# Editing a minibinder against a Knr4/Smi1-like protein

The binder covers a surface of helices, strands and loops on a Knr4/Smi1-like domain-containing protein from Mobiluncus curtisii, where acidic side chains lie among exposed aromatic ones. All structures and binding outcomes here are computed rather than measured.

Target sequence: MQQEKQKEFKASHPELFGQYPKFCKALAKVLDPTDKIQPAAAEEQIRDQESVLDFTLPSQVRKFFLLTAGINVSTGVILTLSGMFDLTIHGERYCVLGEFWKEADGDQLLLRPGEDTIWYYAHEQDKVRRLCNDMTELLEKKLARYLNEH

Starting binder, 92 residues: NRRRRRIRMRRRLRSAYRRTKLKVGSFIERNRDDEEELERDRRFRNVIRRIDRLLDEYEDIEDDYGAQLRLYEQLEDVLEEFPDFVRRWKHR

A model of the two together, with the target as the first chain:
Amino acid sequence: MQQEKQKEFKASHPELFGQYPKFCKALAKVLDPTDKIQPAAAEEQIRDQESVLDFTLPSQVRKFFLLTAGINVSTGVILTLSGMFDLTIHGERYCVLGEFWKEADGDQLLLRPGEDTIWYYAHEQDKVRRLCNDMTELLEKKLARYLNEH
Amino acid sequence: NRRRRRIRMRRRLRSAYRRTKLKVGSFIERNRDDEEELERDRRFRNVIRRIDRLLDEYEDIEDDYGAQLRLYEQLEDVLEEFPDFVRRWKHR
């Protein structure tokens, strides 16, 4: 049942569950055998990716990757350290944090330098919109809600 | 469940295809001033040839779960390996 899945998830990922309980409860309900939850990233891995990206991660994003190097869920949530890349949209440079299929498959989550704000790229409309204030709100409100509904 | 799993795989595969195109395209655009040197780099040519082959395979992929899964895994492998190439390129 759903309660049993949440207990199993908590046993397997106790630190992630403790930090982001709403996200993890929702995630545990929808996990499929092909979904991946990676072990925590080492500090060196995060620094290496920041060097590759020429981009400093917001502290809350760094904190997330120190709990898991990535989550790839078939229902439309992708947040992986190695999957991040830079992208220019309408002359502005962004760092792609991952994917969130809120409006369409392949819509992307974006970061800007020096900001905690999470931006949303609606790729079919080619529009960038503000989504939420920071990584915690992304996980505990936006993604948790989405995963509970799908 | 079998139908849902097939739909999810096709969505994952399409996502990996799009991400690969965007990631590689962004790298090439960012390095356009070094295009001639980049095209002479053996590692870049090997990676791009592999990527082009995988993207071409996507265009003709059969509606077969096993084939789609294999292609998905290969695209994800490339997405995970590409940062290593970028790092080496920056330190050339």

The binder's arginine-rich first helix makes most of the initial contacts, with a smaller share from its fourth helix. All edits are to the binder, and target residues are labelled as such.

## Round 1: Asp41Asn

Asp41 lies in a loop and has no steady contact with the target. Applied to the starting design, Asp41Asn strongly disfavors predicted binding. The variant has no reliable bound position. Contacts do not explain this, though the lost charge may matter to the binder's own fold.

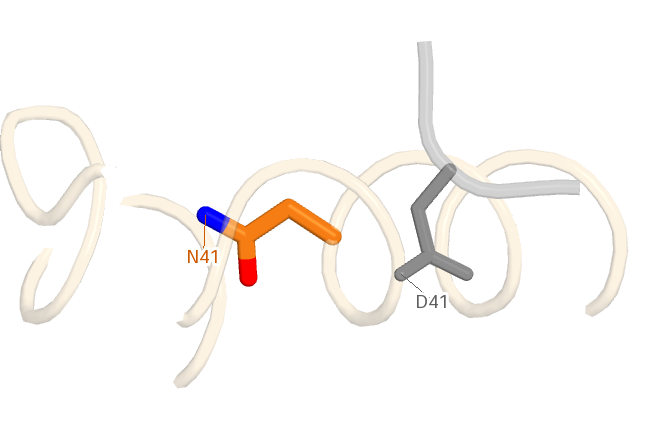
Asp41Asn laid onto the earlier pose, with the old side chain gray and the new one orange; target residues, blue in close-ups, are too distant to appear. Only one of the repeated predictions is pictured each time, with dashes for its possible hydrogen bonds; the text follows the consensus of the predictions, so the two can differ.

## Round 2: Pro83Ile

Pro83, in the fourth helix, grazes target Gln49, Val52 and Ser82. The Pro83Ile variant's predicted affinity rises far above the starting design's, making it the running best.

Ile83 only brushes target Ser82, but His91 gains a hydrogen bond to target Asp48. Replacing proline restores a backbone amide, so the benefit may come from a better-formed helix together with a side chain that fits.

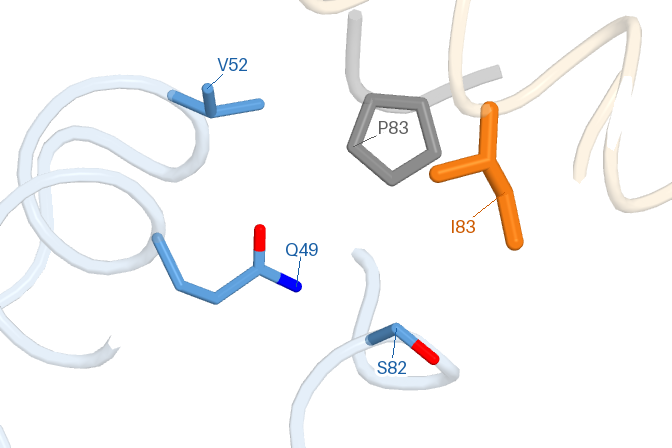
Pro83Ile with target Gln49, Val52 and Ser82.

## Round 3: Arg8Lys, Arg18His, His91Met

Arg8 pairs with target Asp32 and rests on target Ser74. Arg18 hydrogen-bonds to the target's Gly106 backbone and lies against its His123, while His91 bonds to target Asp48. With these edits, the binder is predicted to bind much less tightly.

Lys8 keeps only the salt bridge, His18 keeps only the packing, and Met91 leaves the interface. The lost hydrogen bonds are a plausible cost, but no edit is isolated.

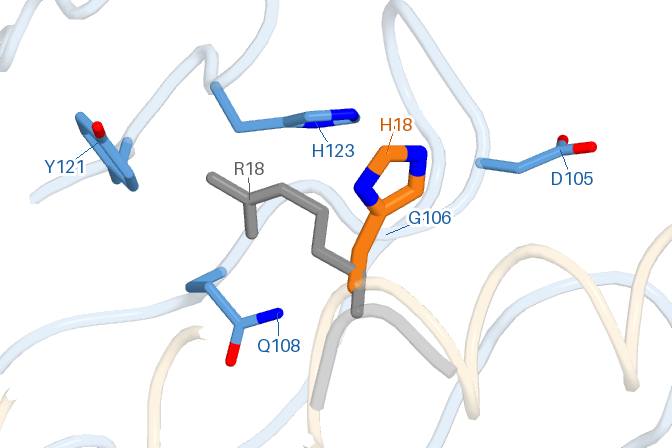
Arg18His with target Asp105, Gly106 and His123.

## Round 4: Ser15Glu, Leu22Pro, Ile83Trp

Ser15 hydrogen-bonds to target Glu99 and sits against target Trp101. Leu22 contacts target Phe85 and Leu87, and Ile83 brushes target Ser82. Under these edits, the modelled interface becomes far weaker.

No dependable pose remains. Glutamate beside an acid, proline within a helix and a bulky tryptophan could each contribute.

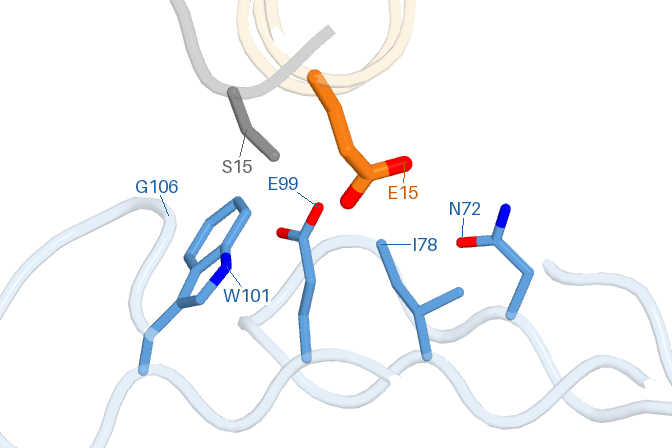
Ser15Glu with target Glu99, Trp101 and Gly106.

## Round 5: Tyr72Thr

Tyr72, in the fourth helix, lightly touches target Asn72. With Tyr72Thr, the binder is expected to rank far below the running best.

Thr72 makes no steady contact, and the links from Arg12 to target Ser74 and from His91 to target Asp48 disappear. The ring may support the binder's helices, since its direct contact seems too small to explain the drop.

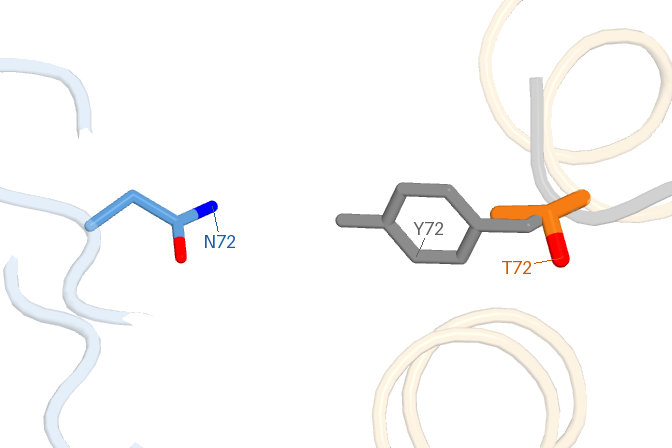
Tyr72Thr with target Asn72.

## Round 6: Ser26Val, Arg30Ser, Arg87Asn

Ser26 hydrogen-bonds to the backbone and side chain of target Asp86. Arg30 forms salt bridges with target Asp54 and Asp86, and Arg87 pairs with target Asp48 while touching target Val52. Applied to the running best, the edits heavily disfavor computed binding.

The binder shifts. Val26 meets target Leu87, Ser30 grazes target Thr88, and Asn87 contacts target Val52, Met84 and Phe85. These contacts probably cannot replace the lost bonds to acidic residues.

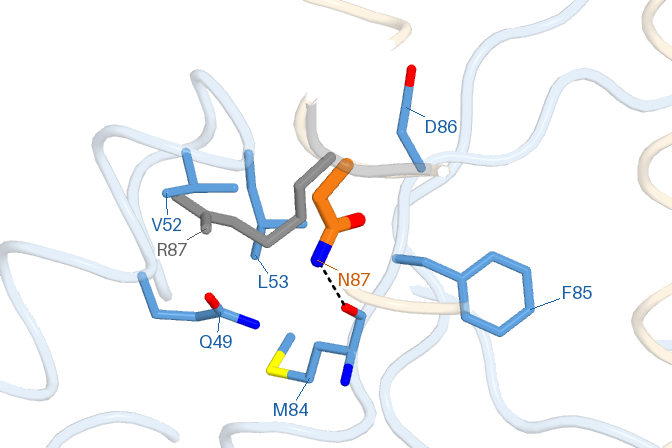
Arg87Asn with target Val52, Met84 and Phe85, the old binder laid onto the new pose.

## Round 7: Asn1Ser, Tyr17Arg, Lys23Tyr

Asn1 and Tyr17 have no steady target contacts. Lys23 hydrogen-bonds to the target's Gly83 backbone and packs against its Gly83 and Phe85. This variant's predicted affinity rises above the running best, and all three edits carry forward.

Ser1 and Arg17 stay off the interface, while Tyr23 rests on target Phe85. Arg12 also gains hydrogen bonds and packing with target Thr34. Aromatic pairing may help, but the gain belongs to the edits as a set.

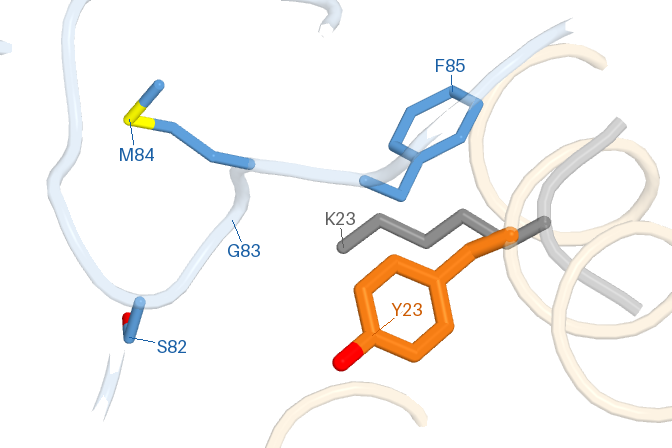
Lys23Tyr with target Gly83, Met84 and Phe85.

## Round 8: Ile83Leu

Ile83 now packs against target Ser82. With Ile83Leu, the modelled binder holds the target much less tightly.

Leu83 contacts target Phe85 instead, and Arg12 loses contacts with target Thr34 and Asn72. Leucine suits helices well, so removing proline is unlikely to be the whole story of round 2. Isoleucine's branching near the backbone seems to matter.

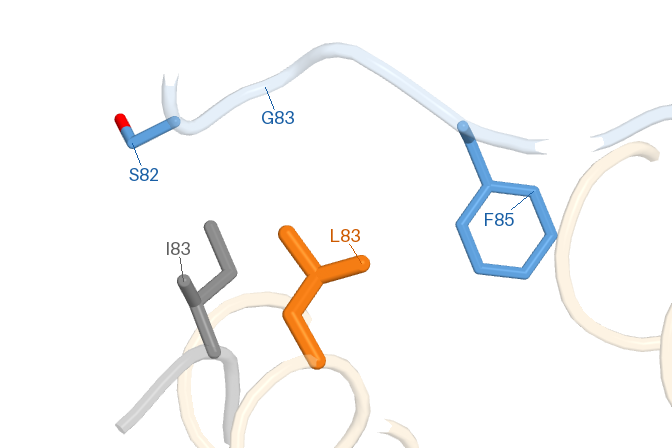
Ile83Leu with target Ser82, Gly83 and Phe85.

## Round 9: Arg12Asn, Ser26Asn, Lys90Tyr

Arg12 hydrogen-bonds to target Thr34 and Asn72, pairs with target Asp35, and lies against target Ser74 and Trp101. Ser26 bonds to target Asp86, and Lys90 rests on target Ser51 and Val52. Under these edits, the predicted interface weakens greatly.

Asn12 retains only target Ser74. Asn26 keeps the backbone bond and touches target Phe85, while Tyr90 keeps target Val52. Losing Arg12's network is a likely cause, though it is not tested alone.

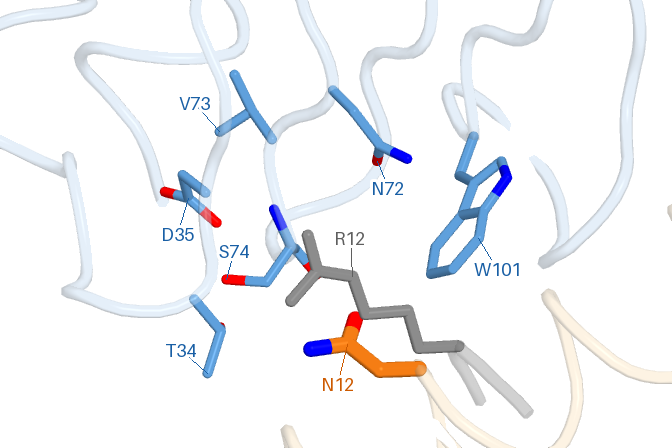
Arg12Asn with target Thr34, Asp35, Asn72, Ser74 and Trp101.

## Round 10: Arg8Gly, Arg11Gln, Ser26Arg

Arg8 now only skims target Ser74, Thr75 and His150. Arg11 lies against target Trp101 and pairs with target Asp105, and Ser26 bonds to target Asp86. With these edits, the binder is predicted to rank well below the running best.

Gly8 loses contact, and Gln11 keeps its packing without the salt bridge. Arg26 trades serine's hydrogen bonds for a salt bridge, while Arg12 loses its pairing with target Asp35. Reduced charge pairing and a helix loosened by glycine may both contribute.

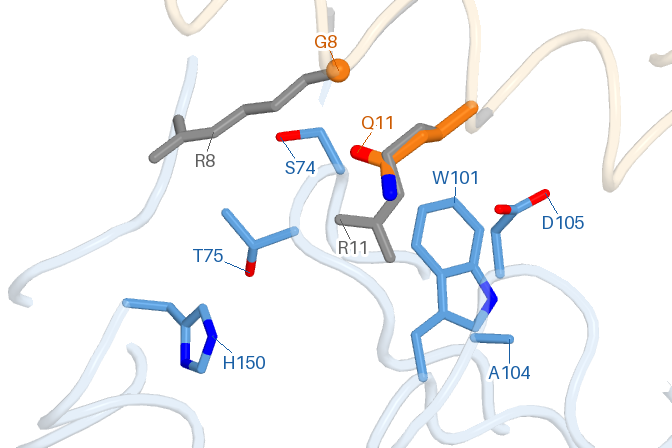
Arg11Gln and Arg8Gly with target Ser74, Trp101 and Asp105.

## Round 11: Arg19Lys

Arg19 forms a salt bridge with target Glu99. Applied to the running best, Arg19Lys disfavors predicted binding.

Lys19 preserves the bridge, but the binder shifts and Arg12 loses its hold on target Thr34. Arginine's broad, flat end may position the helix in a way that charge alone cannot.

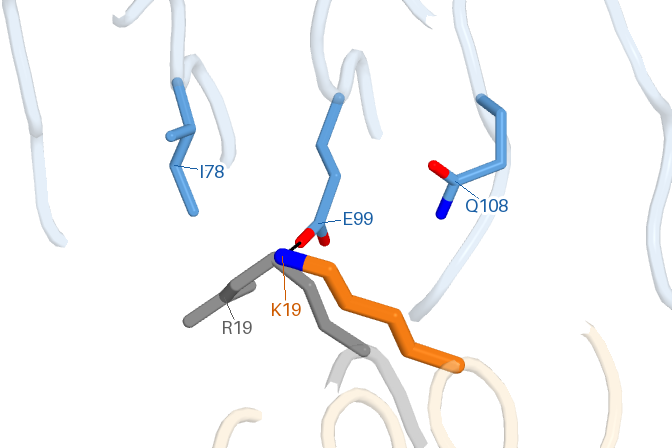
Arg19Lys with target Ile78, Glu99 and Gln108.

## Round 12: Ser26His, Arg30Glu, Lys90Arg

Ser26 and Arg30 both engage target Asp86, and Lys90 rests on target Ser51 and Val52. This variant's computed affinity sinks far below the running best.

In a shifted pose, His26 contacts target Leu87 and Thr88. Glu30 bonds to target Thr88 but sits near target Asp86, which now pairs with Arg90. Repulsion between the acids may contribute to the drop.

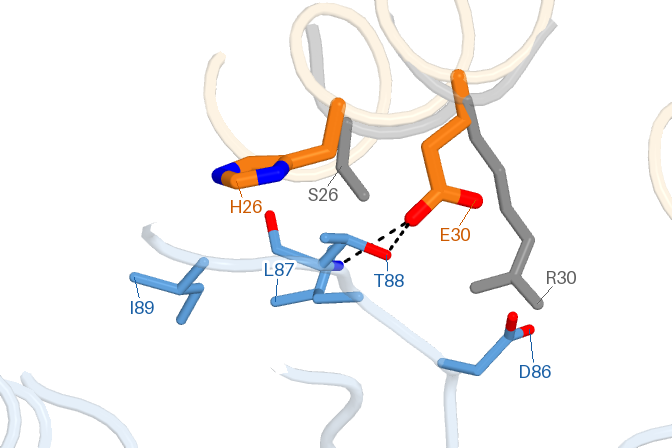
Ser26His and Arg30Glu with target Asp86, Leu87 and Thr88, the old binder laid onto the new pose.

## Round 13: Arg18Gln

Arg18 bonds to the target's Gly106 backbone and packs against its His123. With Arg18Gln, the binder is expected to bind far less tightly.

Gln18 keeps the packing but loses the hydrogen bond, as His18 did, and Arg12 releases target Thr34. Arginine's reach probably matters here.

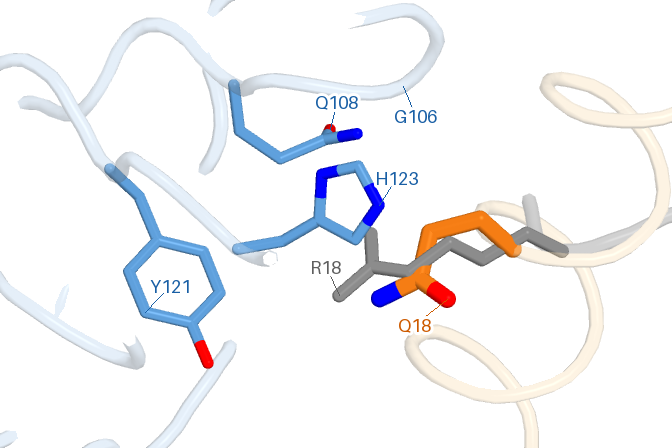
Arg18Gln with target Gly106, Tyr121 and His123.

## Round 14: Arg18Glu

This edit gives an acid to the same position, where Arg18 spans target Gly106 and His123. Under Arg18Glu, the modelled interface becomes much weaker.

Glu18 touches target His123 but cannot donate the backbone hydrogen bond. Neutral glutamine fares poorly too, suggesting that losing arginine is costly even without charge reversal.

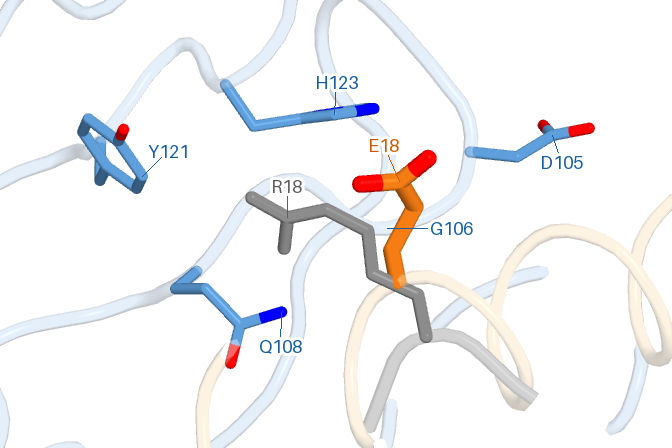
Arg18Glu with target Asp105, Gly106 and His123.

## Round 15: Ser15Gly, Leu69Phe, Lys90Glu

Ser15 contacts target Glu99 and Trp101, Leu69 grazes target Thr34, and Lys90 rests on target Ser51 and Val52. With these edits, the binder's predicted rank falls far below the running best.

Phe69 packs against target Thr34, but Gly15 and Glu90 make only faint contacts. The lost serine hydrogen bond and an added acid facing an acidic surface may outweigh the new packing.

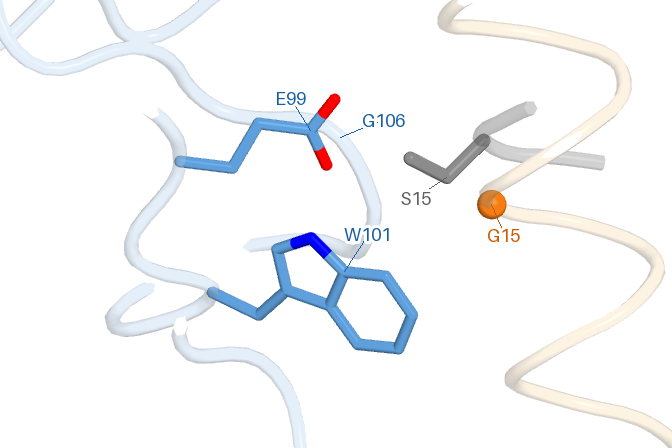
Ser15Gly with target Glu99, Trp101 and Gly106.

## The final design

The best design comes from round 7 and carries Asn1Ser, Tyr17Arg, Lys23Tyr and Pro83Ile. It is predicted to bind far better than the start, with a confidently modelled interface.

Final binder: SRRRRRIRMRRRLRSARRRTKLYVGSFIERNRDDEEELERDRRFRNVIRRIDRLLDEYEDIEDDYGAQLRLYEQLEDVLEEFIDFVRRWKHR

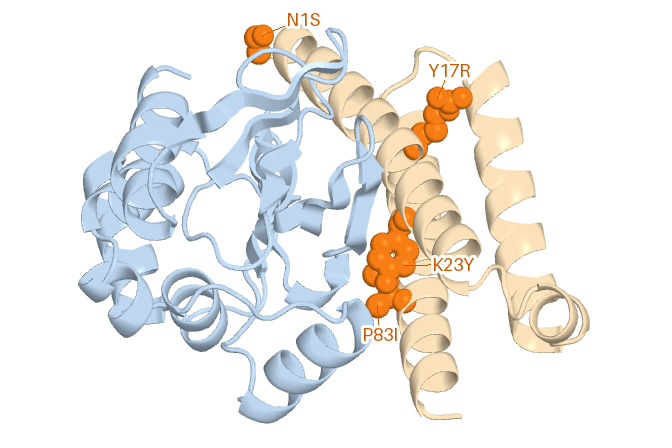
The final complex, with the target pale blue, the binder pale orange and side chains that differ from the start as orange spheres.

## What this target wants from a binder

The predictions favor a helix that presents arginines to the target's acids and backbone carbonyls. Single edits support Arg18 at target Gly106 and His123, and Arg19 at target Glu99. Contacts and combined edits point to Arg11 at target Asp105, Arg30 at target Asp86, and Arg12 around target Thr34, Asp35 and Asn72. Arg14 also pairs with target Asp105 but is untested.

Between these, the models favor small hydrogen-bonding serines at binder positions 15 and 26, with Leu22 and Tyr23 against target Phe85, though none is tested alone. On the fourth helix, single edits support Ile83 and Tyr72, while Arg87 and His91 engage target Asp48 and Lys90 covers target Val52.

The predictions argue against shortening the interface arginines or placing acids opposite the target's own. Even conservative edits warrant caution, since Ile83Leu, Arg19Lys and the off-interface Asp41Asn all lower predicted binding.